# Reading an antibody interface with a DUF6878 protein

The target is a DUF6878 domain-containing protein from Alphaproteobacteria.

Target sequence: MTNPSDSSATDSCQSDWEAKRAAQEQLHAELQPLNKAALFDALAVARVTHVVVSFDGYGDSGQIENVEVKAGETVVVMPEAMIEVAEAVWDQPAPNRTTISVADEIDRLVYDLLTDTHCGWENNDGAYGDFTFDVAERTITLDYNERYTASENYTHTF

Starting antibody Fv, numbered sequentially along each chain: VH: EVQLVQSGAEVKKPGESLKISCKGSGYSSRRPWVGWVRQMPGKGLEWMGIINLGDSNTRYSPSFQGQVTISADKSISTAYLQWSSLKASDTAMYYCARFIYSFASGRYSDYWGQGTLVTVSS VL: QSVLTQPPSVSGAPGQRVTISCTGSSSNIGAGQSVHWYQQLPGTAPKLLIYGNNRRPSGVPDRFSGSKSGTSASLAITGLQSEDEADYYCQSSDVSTRQLVFGGGTKLTVL

Here is the predicted structure of the unmutated complex.
């Protein structure tokens, strides 16, 4: 009995859309480690040991408060190096490859990581924190703090 | 390469409905914000609102809340701007634009559509 | 009416320097929000000229520069050319209204 074949034809059209979206998310998941590696390689070539990105996102207006780049204990300027990165795009099975600055990749990666870990962070009453890039360990650590309003109730009878 | 192609010019009468489109290509799947900007004849640019093509999260400028509907069809990477009942004061050029949300640089548009001229006259 | 205030027009001779101001308030530029600039040539869509206060996208010549101080921003154009004749808009974000906000625009005339 092939009643599922009629459902399969309809589900096949829906599955094509869902499969296409899933493939794009899978491609992003495959590309991000490679883009991260390219970033860390460029930072290492520039002798950078740490990058600390401090942010404060209030409403829809969040911006980076500070970016500190260190070579050991010495604060240095952000390298001007350019790197090739790859990005999943809508309506394409193949990635777009572009050449961007180290600074621009740091910004993109921070945004993506924040979105992946704290979806909707820009819609809250605000959040702040730090991303620490450790070049030797090739790690990125997020210290995230969320603002909220709380109340305390007290009742008195006389 | 990001490209935004808008639907063609419209000539309408007051009270008619209208839906105009903005088809995008080359968007990052992670940064799919498209906004609408109005430019009345001889006037400046006014932000109307924005939509995330990925999840249809939509935000309106207070001046346009309830006046228009912003929507999307993510399967064809298309954003829409829609009126249920046009007024003569809706006569304007309407641009769609891809918006970047950047911690380092703020929120700005790096690619604009060609514009859709909407004329509403009796 | 615009949240950000620009002069309605400025003019300069070829080869000269002109500046276009963009004045905001403590709820936008004064709150540390970035300023961006767009060029709109006659009959065309706006085009990004400067972003993040002072950064140029690829293809924008270095005779265009931006700066920000206090509650104001400035676009400078050196080596003025006839092709620079356009409308220029500044844009920022306003934290109190949670909106993107534009300046009223400045018409640049090259004499």
């Amino acid at each position: 009995m092939t009643n599922p074949s009629d459902s399969s034809a309809t589900d096949s059209c829906q599955s094509d859309w869902e499969a296409k979206r899933a493939a794009q998310e899978q491609l992003h998941a495959e590309l991000q480690p490679l883009n991260k590696a390219a970033l860390f390689d460029a930072l290492a070539v520039a002798r950078v040991t740490h990058v600390v990105v401090s942010f404060d996102g209030y409403g829809d207006s969040g911006q980076i408060e500070n970016v500190e780049v260190k070579a050991g204990e010495t604060v240095v300027v952000m390298p001007e190096a350019m790197i090739e990165v790859a990005e999943a795009v809508w309506d394409q099975p193949a990635p777009n490859r572009t050449t961007i600055s180290v600074a621009d990749e740091i910004d993109r990666l921070v945004y993506d990581l924040l979105t992946d870990t704290h979806c909707g962070w820009e819609n809250n009453d605000g959040a702040y924190g730090d991303f620490t890039f450790d070049v030797a360990e090739r790690t990125i650590t997020l210290d995230y703090n969320e603002r909220y309003t709380a109340s305390e109730n007290y009742t008195h009878t006389f | 390469e990001v490209q935004l192609v808008q639907s063609g010019a419209e000539v309408k009468k007051p009270g008619e409905s209208l839906k105009i489109s903005c088809k995008g290509s080359g968007y990052s799947s992670r940064r799919p914000w498209v906004g609408w900007v109005r430019q009345m004849p001889g006037k400046g640019l006014e932000w109307m609102g924005i939509i995330n093509l990925g999840d249809s999260n939509t935000r309106y400028s207070p001046s346009f809340q309830g006046q228009v509907t912003i929507s999307a069809d993510k399967s064809i990477s298309t954003a829409y701007l829609q009126w249920s009942s046009l007024k003569a004061s809706d006569t304007a050029m309407y641009y769609c634009a891809r918006f970047i949300y950047s911690f380092a640089s703020g929120r700005y548009s790096d690619y604009w559509g060609q514009g859709t001229l909407v004329t509403v006259s009796s | 009416q615009s949240v950000l205030t620009q002069p309605p027009s400025v003019s300069g001779a070829p080869g000269q320097r002109v500046t276009i101001s963009c004045t905001g308030s403590s709820s936008n530029i004064g709150a540390g929000q970035s300023v961006h600039w767009y060029q709109q040539l006659p009959g065309t869509a706006p085009k990004l000229l400067i972003y993040g206060n002072n950064r140029r996208p690829s293809g924008v010549p270095d005779r265009f520069s931006g700066s920000k101080s206090g509650t104001s921003a400035s676009l400078a154009i050196t080596g003025l050319q006839s092709e620079d004749e356009a409308d220029y808009y500044c844009q920022s974000s306003d934290v109190s209204t949670r909106q993107l906000v534009f300046g009223g625009g400045t018409k640049l005339t090259v004499l």

Every structure and outcome here is a computed prediction, not a measurement.

## Heavy-chain loops CDR-H1 and CDR-H3

The first candidate changes heavy-chain serine 28 to methionine and light-chain arginine 98 to glutamine. Predicted affinity decreases sharply from the starting baseline. Ser28 hydrogen-bonds to target Glu87, which methionine is poorly suited to do, while Arg98 in CDR-L3 grazes target Gly59 and Asp60. No reliable pose emerges to show which mutation matters.

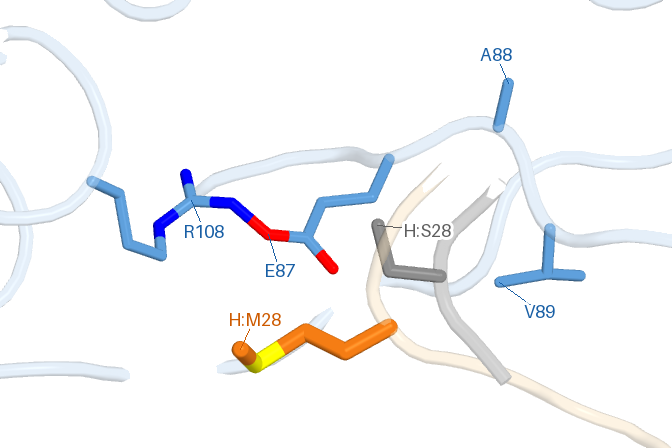
Heavy-chain serine 28 to methionine near target Glu87, with the old side chain gray, the new orange and the target blue. In every panel, a dashed line is a polar contact in that particular model; the text goes by what most predictions agree on, which may be fewer bonds.

Changing heavy-chain serine 28 to valine and serine 29 to isoleucine is predicted to be helpful. Val28 touches target Glu87 without the hydrogen bond. Ile29 keeps serine's contacts with target Ala88 and Trp90 and adds Gln24, Glu25, His28 and Val89, suggesting that its larger, nonpolar side chain fills available space. This becomes the baseline.

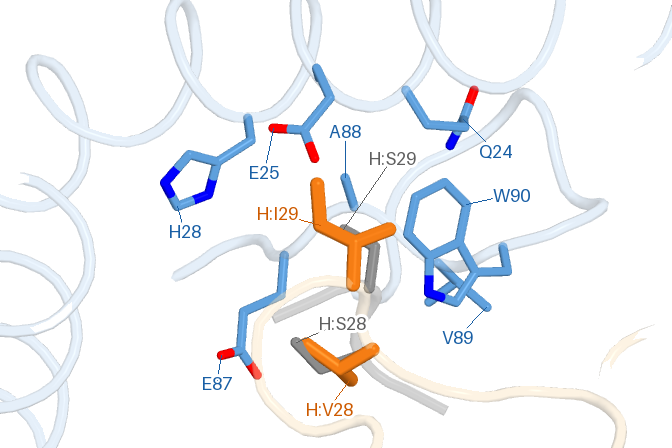
Heavy-chain serine 28 to valine and serine 29 to isoleucine near target Glu87 and Trp90.

In CDR-H3, heavy-chain tyrosine 101 to phenylalanine with serine 105 to phenylalanine gives a poorer predicted binder. Either ring at 101 rests against target Tyr111, and position 105 trades a glancing contact with target Gln63 for one with Asp104. These contacts leave the decline unexplained.

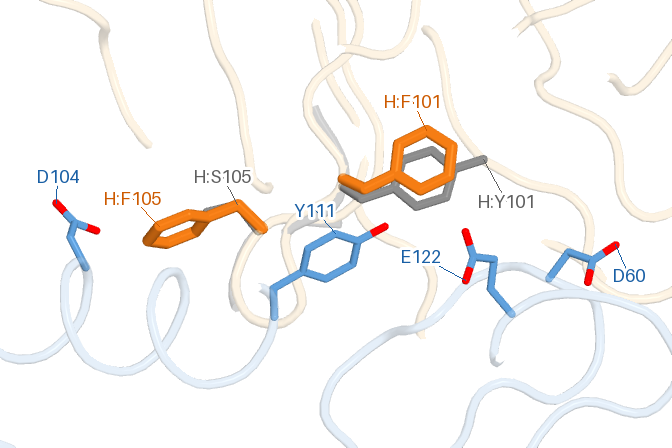
Heavy-chain tyrosine 101 and serine 105, each to phenylalanine, near target Tyr111 and Asp104.

Heavy-chain serine 102 to tyrosine with light-chain serine 93 to methionine is computed to be strongly unfavorable. Ser102 hydrogen-bonds to target Asp107, and Ser93 lies against target Ser61. Larger residues may crowd these sites, although the modelled complex is too uncertain to tell.

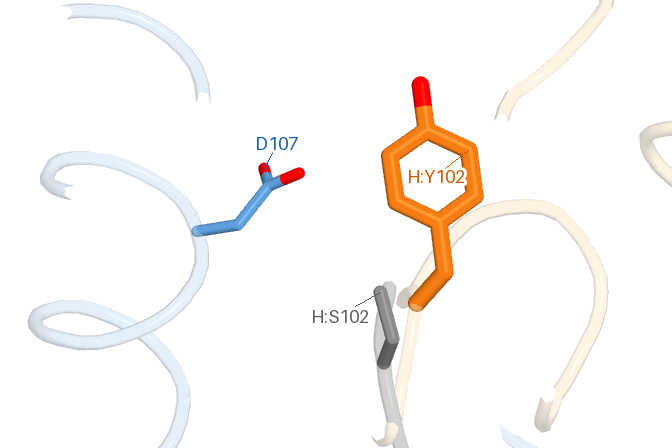
Heavy-chain serine 102 to tyrosine beside target Asp107.

Heavy-chain arginine 30 to serine with light-chain glycine 32 to asparagine is predicted to be harmless, but no improvement. Ser30 gives up salt bridges to target Glu25 and Asp116. In CDR-L1, Asn32 gains a backbone hydrogen bond to target Gln63, which may compensate. The baseline stays.

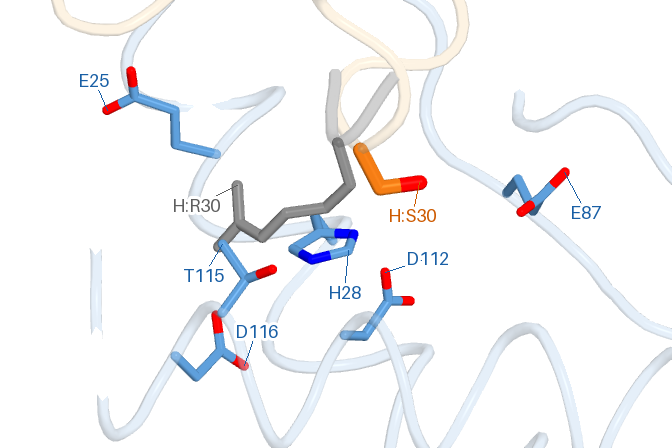
Heavy-chain arginine 30 to serine near target Glu25 and Asp116.

The next candidate changes heavy-chain valine 28 to serine, tyrosine 101 to phenylalanine and alanine 104 to leucine. Predicted affinity increases, and all three mutations carry forward. Ser28 regains its bond to target Glu87, Phe101 touches target Asp60 and Glu122 as well as Tyr111, and Leu104 reaches target Val67 and Ala103. Burying nonpolar surface plausibly helps, though no mutation can be credited alone.

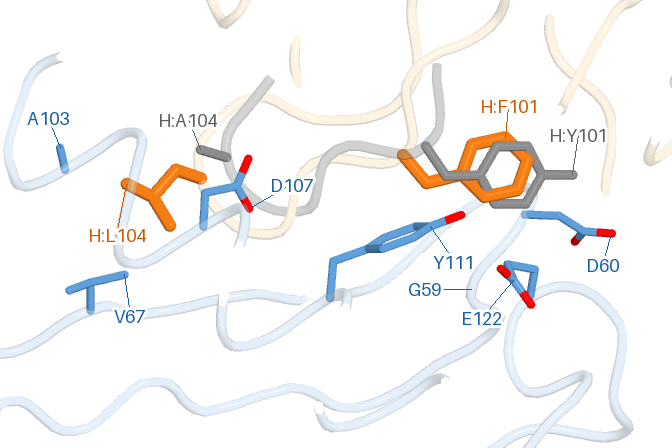
Heavy-chain tyrosine 101 to phenylalanine and alanine 104 to leucine near target Tyr111 and Val67.

## Arginines facing acidic patches

Heavy-chain arginine 30 to histidine with light-chain glycine 32 to lysine is predicted to be harmful. His30 hydrogen-bonds to target Glu25 and His28 but, being shorter and mostly neutral, lacks arginine's salt bridges to Glu25, Asp112 and Asp116. New packing between Lys32 and target Gln63 apparently does not make up the difference.

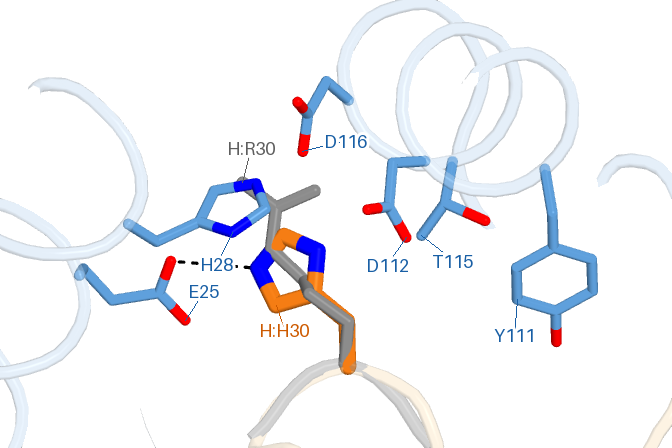
Heavy-chain arginine 30 to histidine near target Glu25, His28 and Asp112.

With heavy-chain arginine 31 to histidine and light-chain arginine 55 to lysine, predicted affinity decreases. His31 stays against target Tyr111 but loses the salt bridge to Asp112 and the bond to Arg108's backbone. In CDR-L2, Lys55 loses the salt bridge to target Asp104, so reach may matter alongside charge.

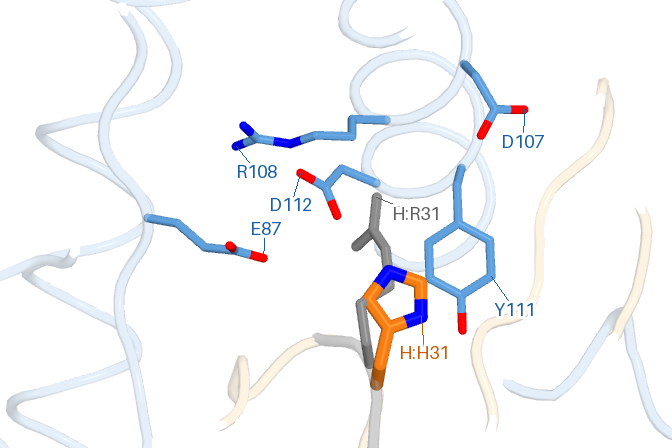
Heavy-chain arginine 31 to histidine near target Arg108, Tyr111 and Asp112.

Changing heavy-chain phenylalanine 101 to glycine and light-chain arginine 98 to valine yields a far poorer predicted binder, with no dependable pose. Glycine removes the ring lying against target Tyr111 and Glu122, and valine cannot reproduce the salt bridge to target Asp60. Either loss could be responsible.

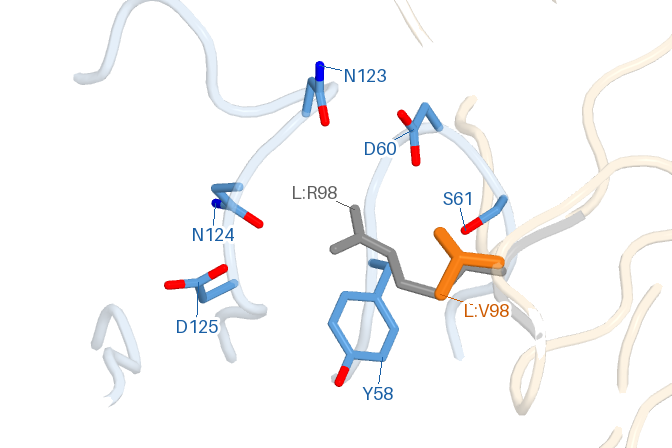
Light-chain arginine 98 to valine, overlaid on the baseline pose near target Tyr58 and Asp60.

Heavy-chain arginine 107 to asparagine with light-chain serine 93 to tyrosine is computed to be unfavorable. Asn107 gives up the salt bridge to target Glu65 and packing against Gly59 and Asp60. Tyr93 loses serine's hydrogen bond to the target Ser61 backbone, perhaps because its ring fits poorly there.

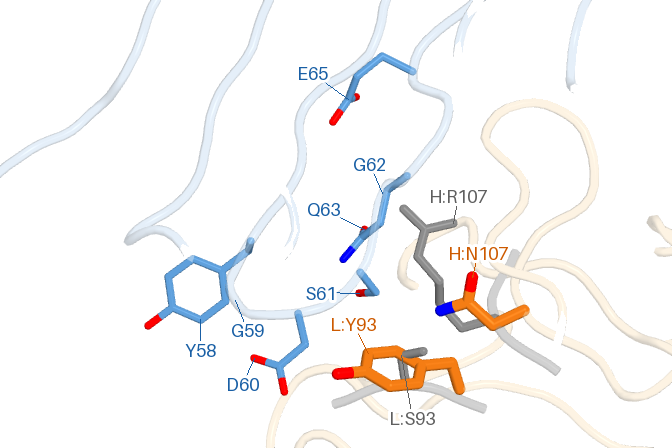
Heavy-chain arginine 107 to asparagine and light-chain serine 93 to tyrosine near target Ser61 and Glu65.

Pairing heavy-chain arginine 30 to leucine with leucine 104 to methionine decreases predicted affinity. Flexible Met104 adds contacts with target Ile64 and Ile106, while Leu30 touches target His28 and Asp112 without any salt bridges. A nonpolar group beside acidic residues may cost more than the extra packing returns.

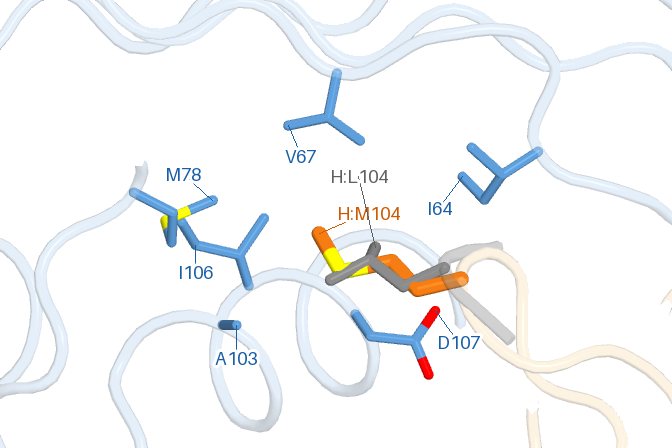
Heavy-chain leucine 104 to methionine near target Ile64, Val67 and Ile106.

## CDR-H3 and the surrounding loops

Heavy-chain arginine 107 to asparagine with serine 109 to leucine gives a better predicted binder and a new baseline. Asn107 again loses the salt bridge to target Glu65, and neither residue at 109 steadily touches the target. Elsewhere, heavy-chain Phe101 gains target Trp121 and heavy-chain Leu104 gains target Val53. The loop may settle differently, since the mutated residues' own contacts do not explain the gain.

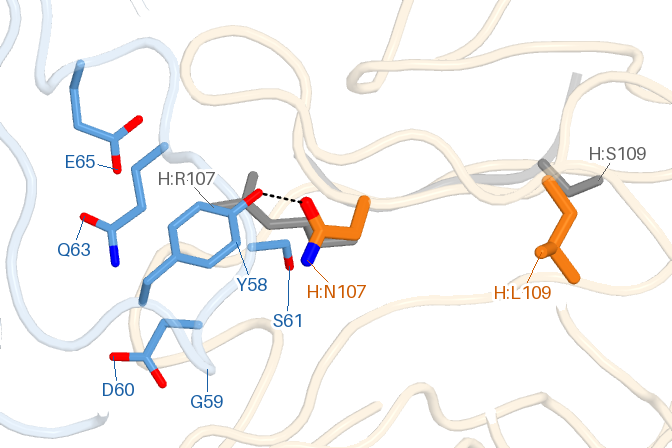
Heavy-chain arginine 107 to asparagine and serine 109 to leucine, with target Tyr58, Ser61 and Glu65.

Changing heavy-chain phenylalanine 103 to tryptophan and glycine 106 to lysine is predicted to be harmful. Trp103 remains among target Phe55, Val110, Leu114 and Trp121 but loses Tyr111. Lys106, like glycine, finds no lasting partner. The bulkier ring or the loss of glycine's flexibility could strain the loop.

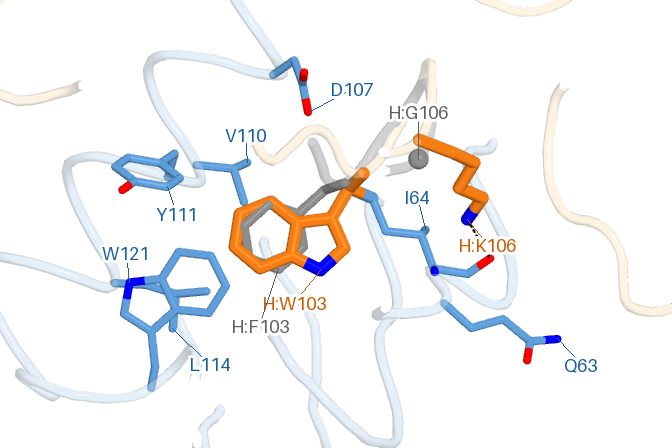
Heavy-chain phenylalanine 103 to tryptophan and glycine 106 to lysine, with target Tyr111 and Trp121.

Another candidate combines heavy-chain asparagine 57 to aspartate and leucine 104 to alanine with light-chain arginine 98 to isoleucine. Predicted affinity decreases steeply, and no trustworthy pose remains. In the baseline, Asn57 in CDR-H2 bonds to target Asn123, Leu104 covers target Val53, Val67 and Ile106, and Arg98 pairs with target Asp60. Less packing and a more negative charge probably suit this acidic target poorly.

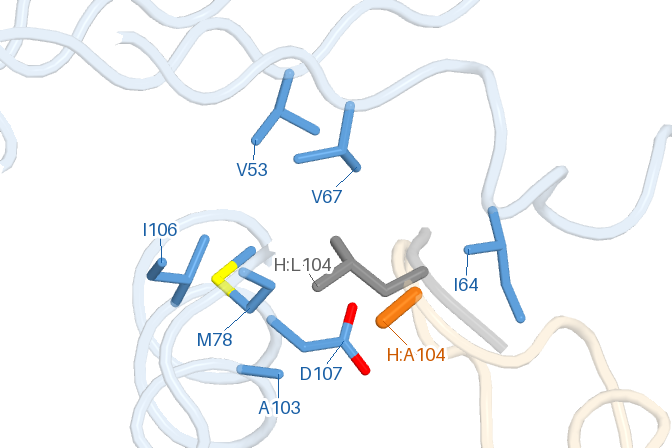
Heavy-chain leucine 104 to alanine, overlaid on the baseline pose near target Val53, Val67 and Ile106.

Heavy-chain arginine 30 to lysine with light-chain valine 95 to isoleucine is computed to be highly unfavorable. The antibody shifts: position 30 leaves its salt bridges and only brushes target Asp104 and Asp107, while position 95 moves from target Asp60 to Trp17. Even conservative mutations can rearrange a modelled complex.

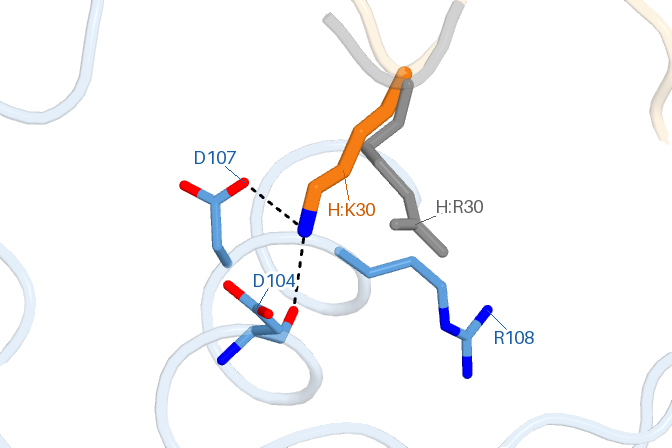
Heavy-chain arginine 30 to lysine near target Asp104 and Asp107, with the baseline antibody overlaid on the new pose.

Heavy-chain arginine 30 to asparagine and phenylalanine 103 to serine, together with light-chain glutamine 33 to asparagine, give a much poorer predicted binder that cannot be placed reliably. Gln33 only skims target Ser61 and Gln63, so losing Arg30's salt bridges and Phe103's hydrophobic packing seems the likelier cause.

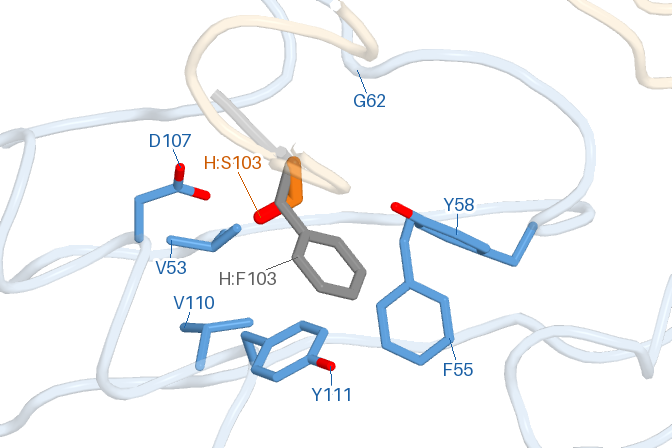
Heavy-chain phenylalanine 103 to serine, overlaid on the baseline pose near target Phe55 and Val110.

Heavy-chain phenylalanine 103 to leucine with serine 105 to phenylalanine is computed to be favorable, and both are kept. Leu103 loses target Tyr111 but retains the other pocket contacts and adds a backbone hydrogen bond with target Gln63. Phe105 lies against target Ala103, Asp104 and Asp107, where serine had no stable contact. It only grazed the target in an earlier, poorer candidate, so its value may depend on its neighbors.

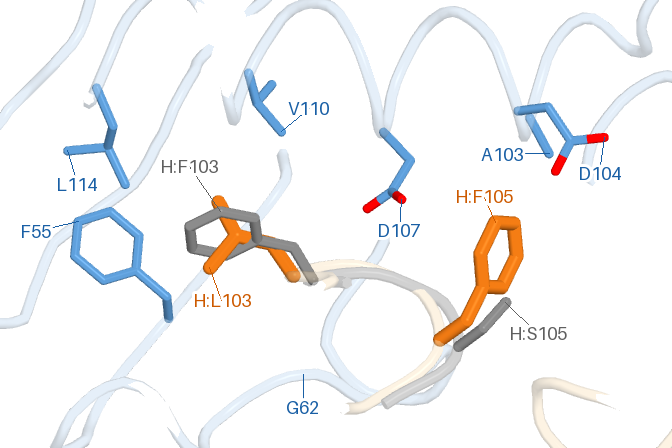
Heavy-chain phenylalanine 103 to leucine and serine 105 to phenylalanine near target Phe55, Asp104 and Val110.

## The whole interface

This last candidate is the best overall, a far better predicted binder than the start. It carries heavy-chain Ile29, Phe101, Leu103, Leu104, Phe105, Asn107 and Leu109, with the light chain unchanged.

Final sequence: VH: EVQLVQSGAEVKKPGESLKISCKGSGYSIRRPWVGWVRQMPGKGLEWMGIINLGDSNTRYSPSFQGQVTISADKSISTAYLQWSSLKASDTAMYYCARFIFSLLFGNYLDYWGQGTLVTVSS VL: QSVLTQPPSVSGAPGQRVTISCTGSSSNIGAGQSVHWYQQLPGTAPKLLIYGNNRRPSGVPDRFSGSKSGTSASLAITGLQSEDEADYYCQSSDVSTRQLVFGGGTKLTVL

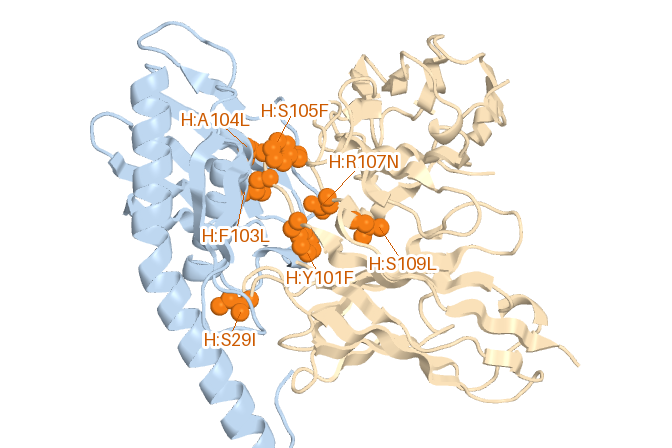
The final complex, with the target pale blue, the antibody pale orange and side chains that differ from the start as orange spheres.

The predictions favor a hydrophobic heavy-chain CDR-H3: an aromatic ring at 101 against target Tyr111, leucine or phenylalanine at 103 in the pocket lined by target Phe55 and Trp121, and leucine at 104 beside target Val67. In that setting, phenylalanine at 105 covers the adjacent helix, while small, polar Ser102 bonds to target Asp107.

Around this core, they favor heavy-chain Ile29 against target Trp90, and arginines at heavy-chain 30 and 31 and light-chain 98 facing acidic residues, although serine at 30 is tolerated in one pairing. They disfavor candidates that cut heavy-chain 101, 103 or 104 down to small residues, put tryptophan at 103, enlarge heavy-chain Ser102 or light-chain Ser93, or replace light-chain Arg98. Because the mutations come in combinations, each single-position preference remains an inference.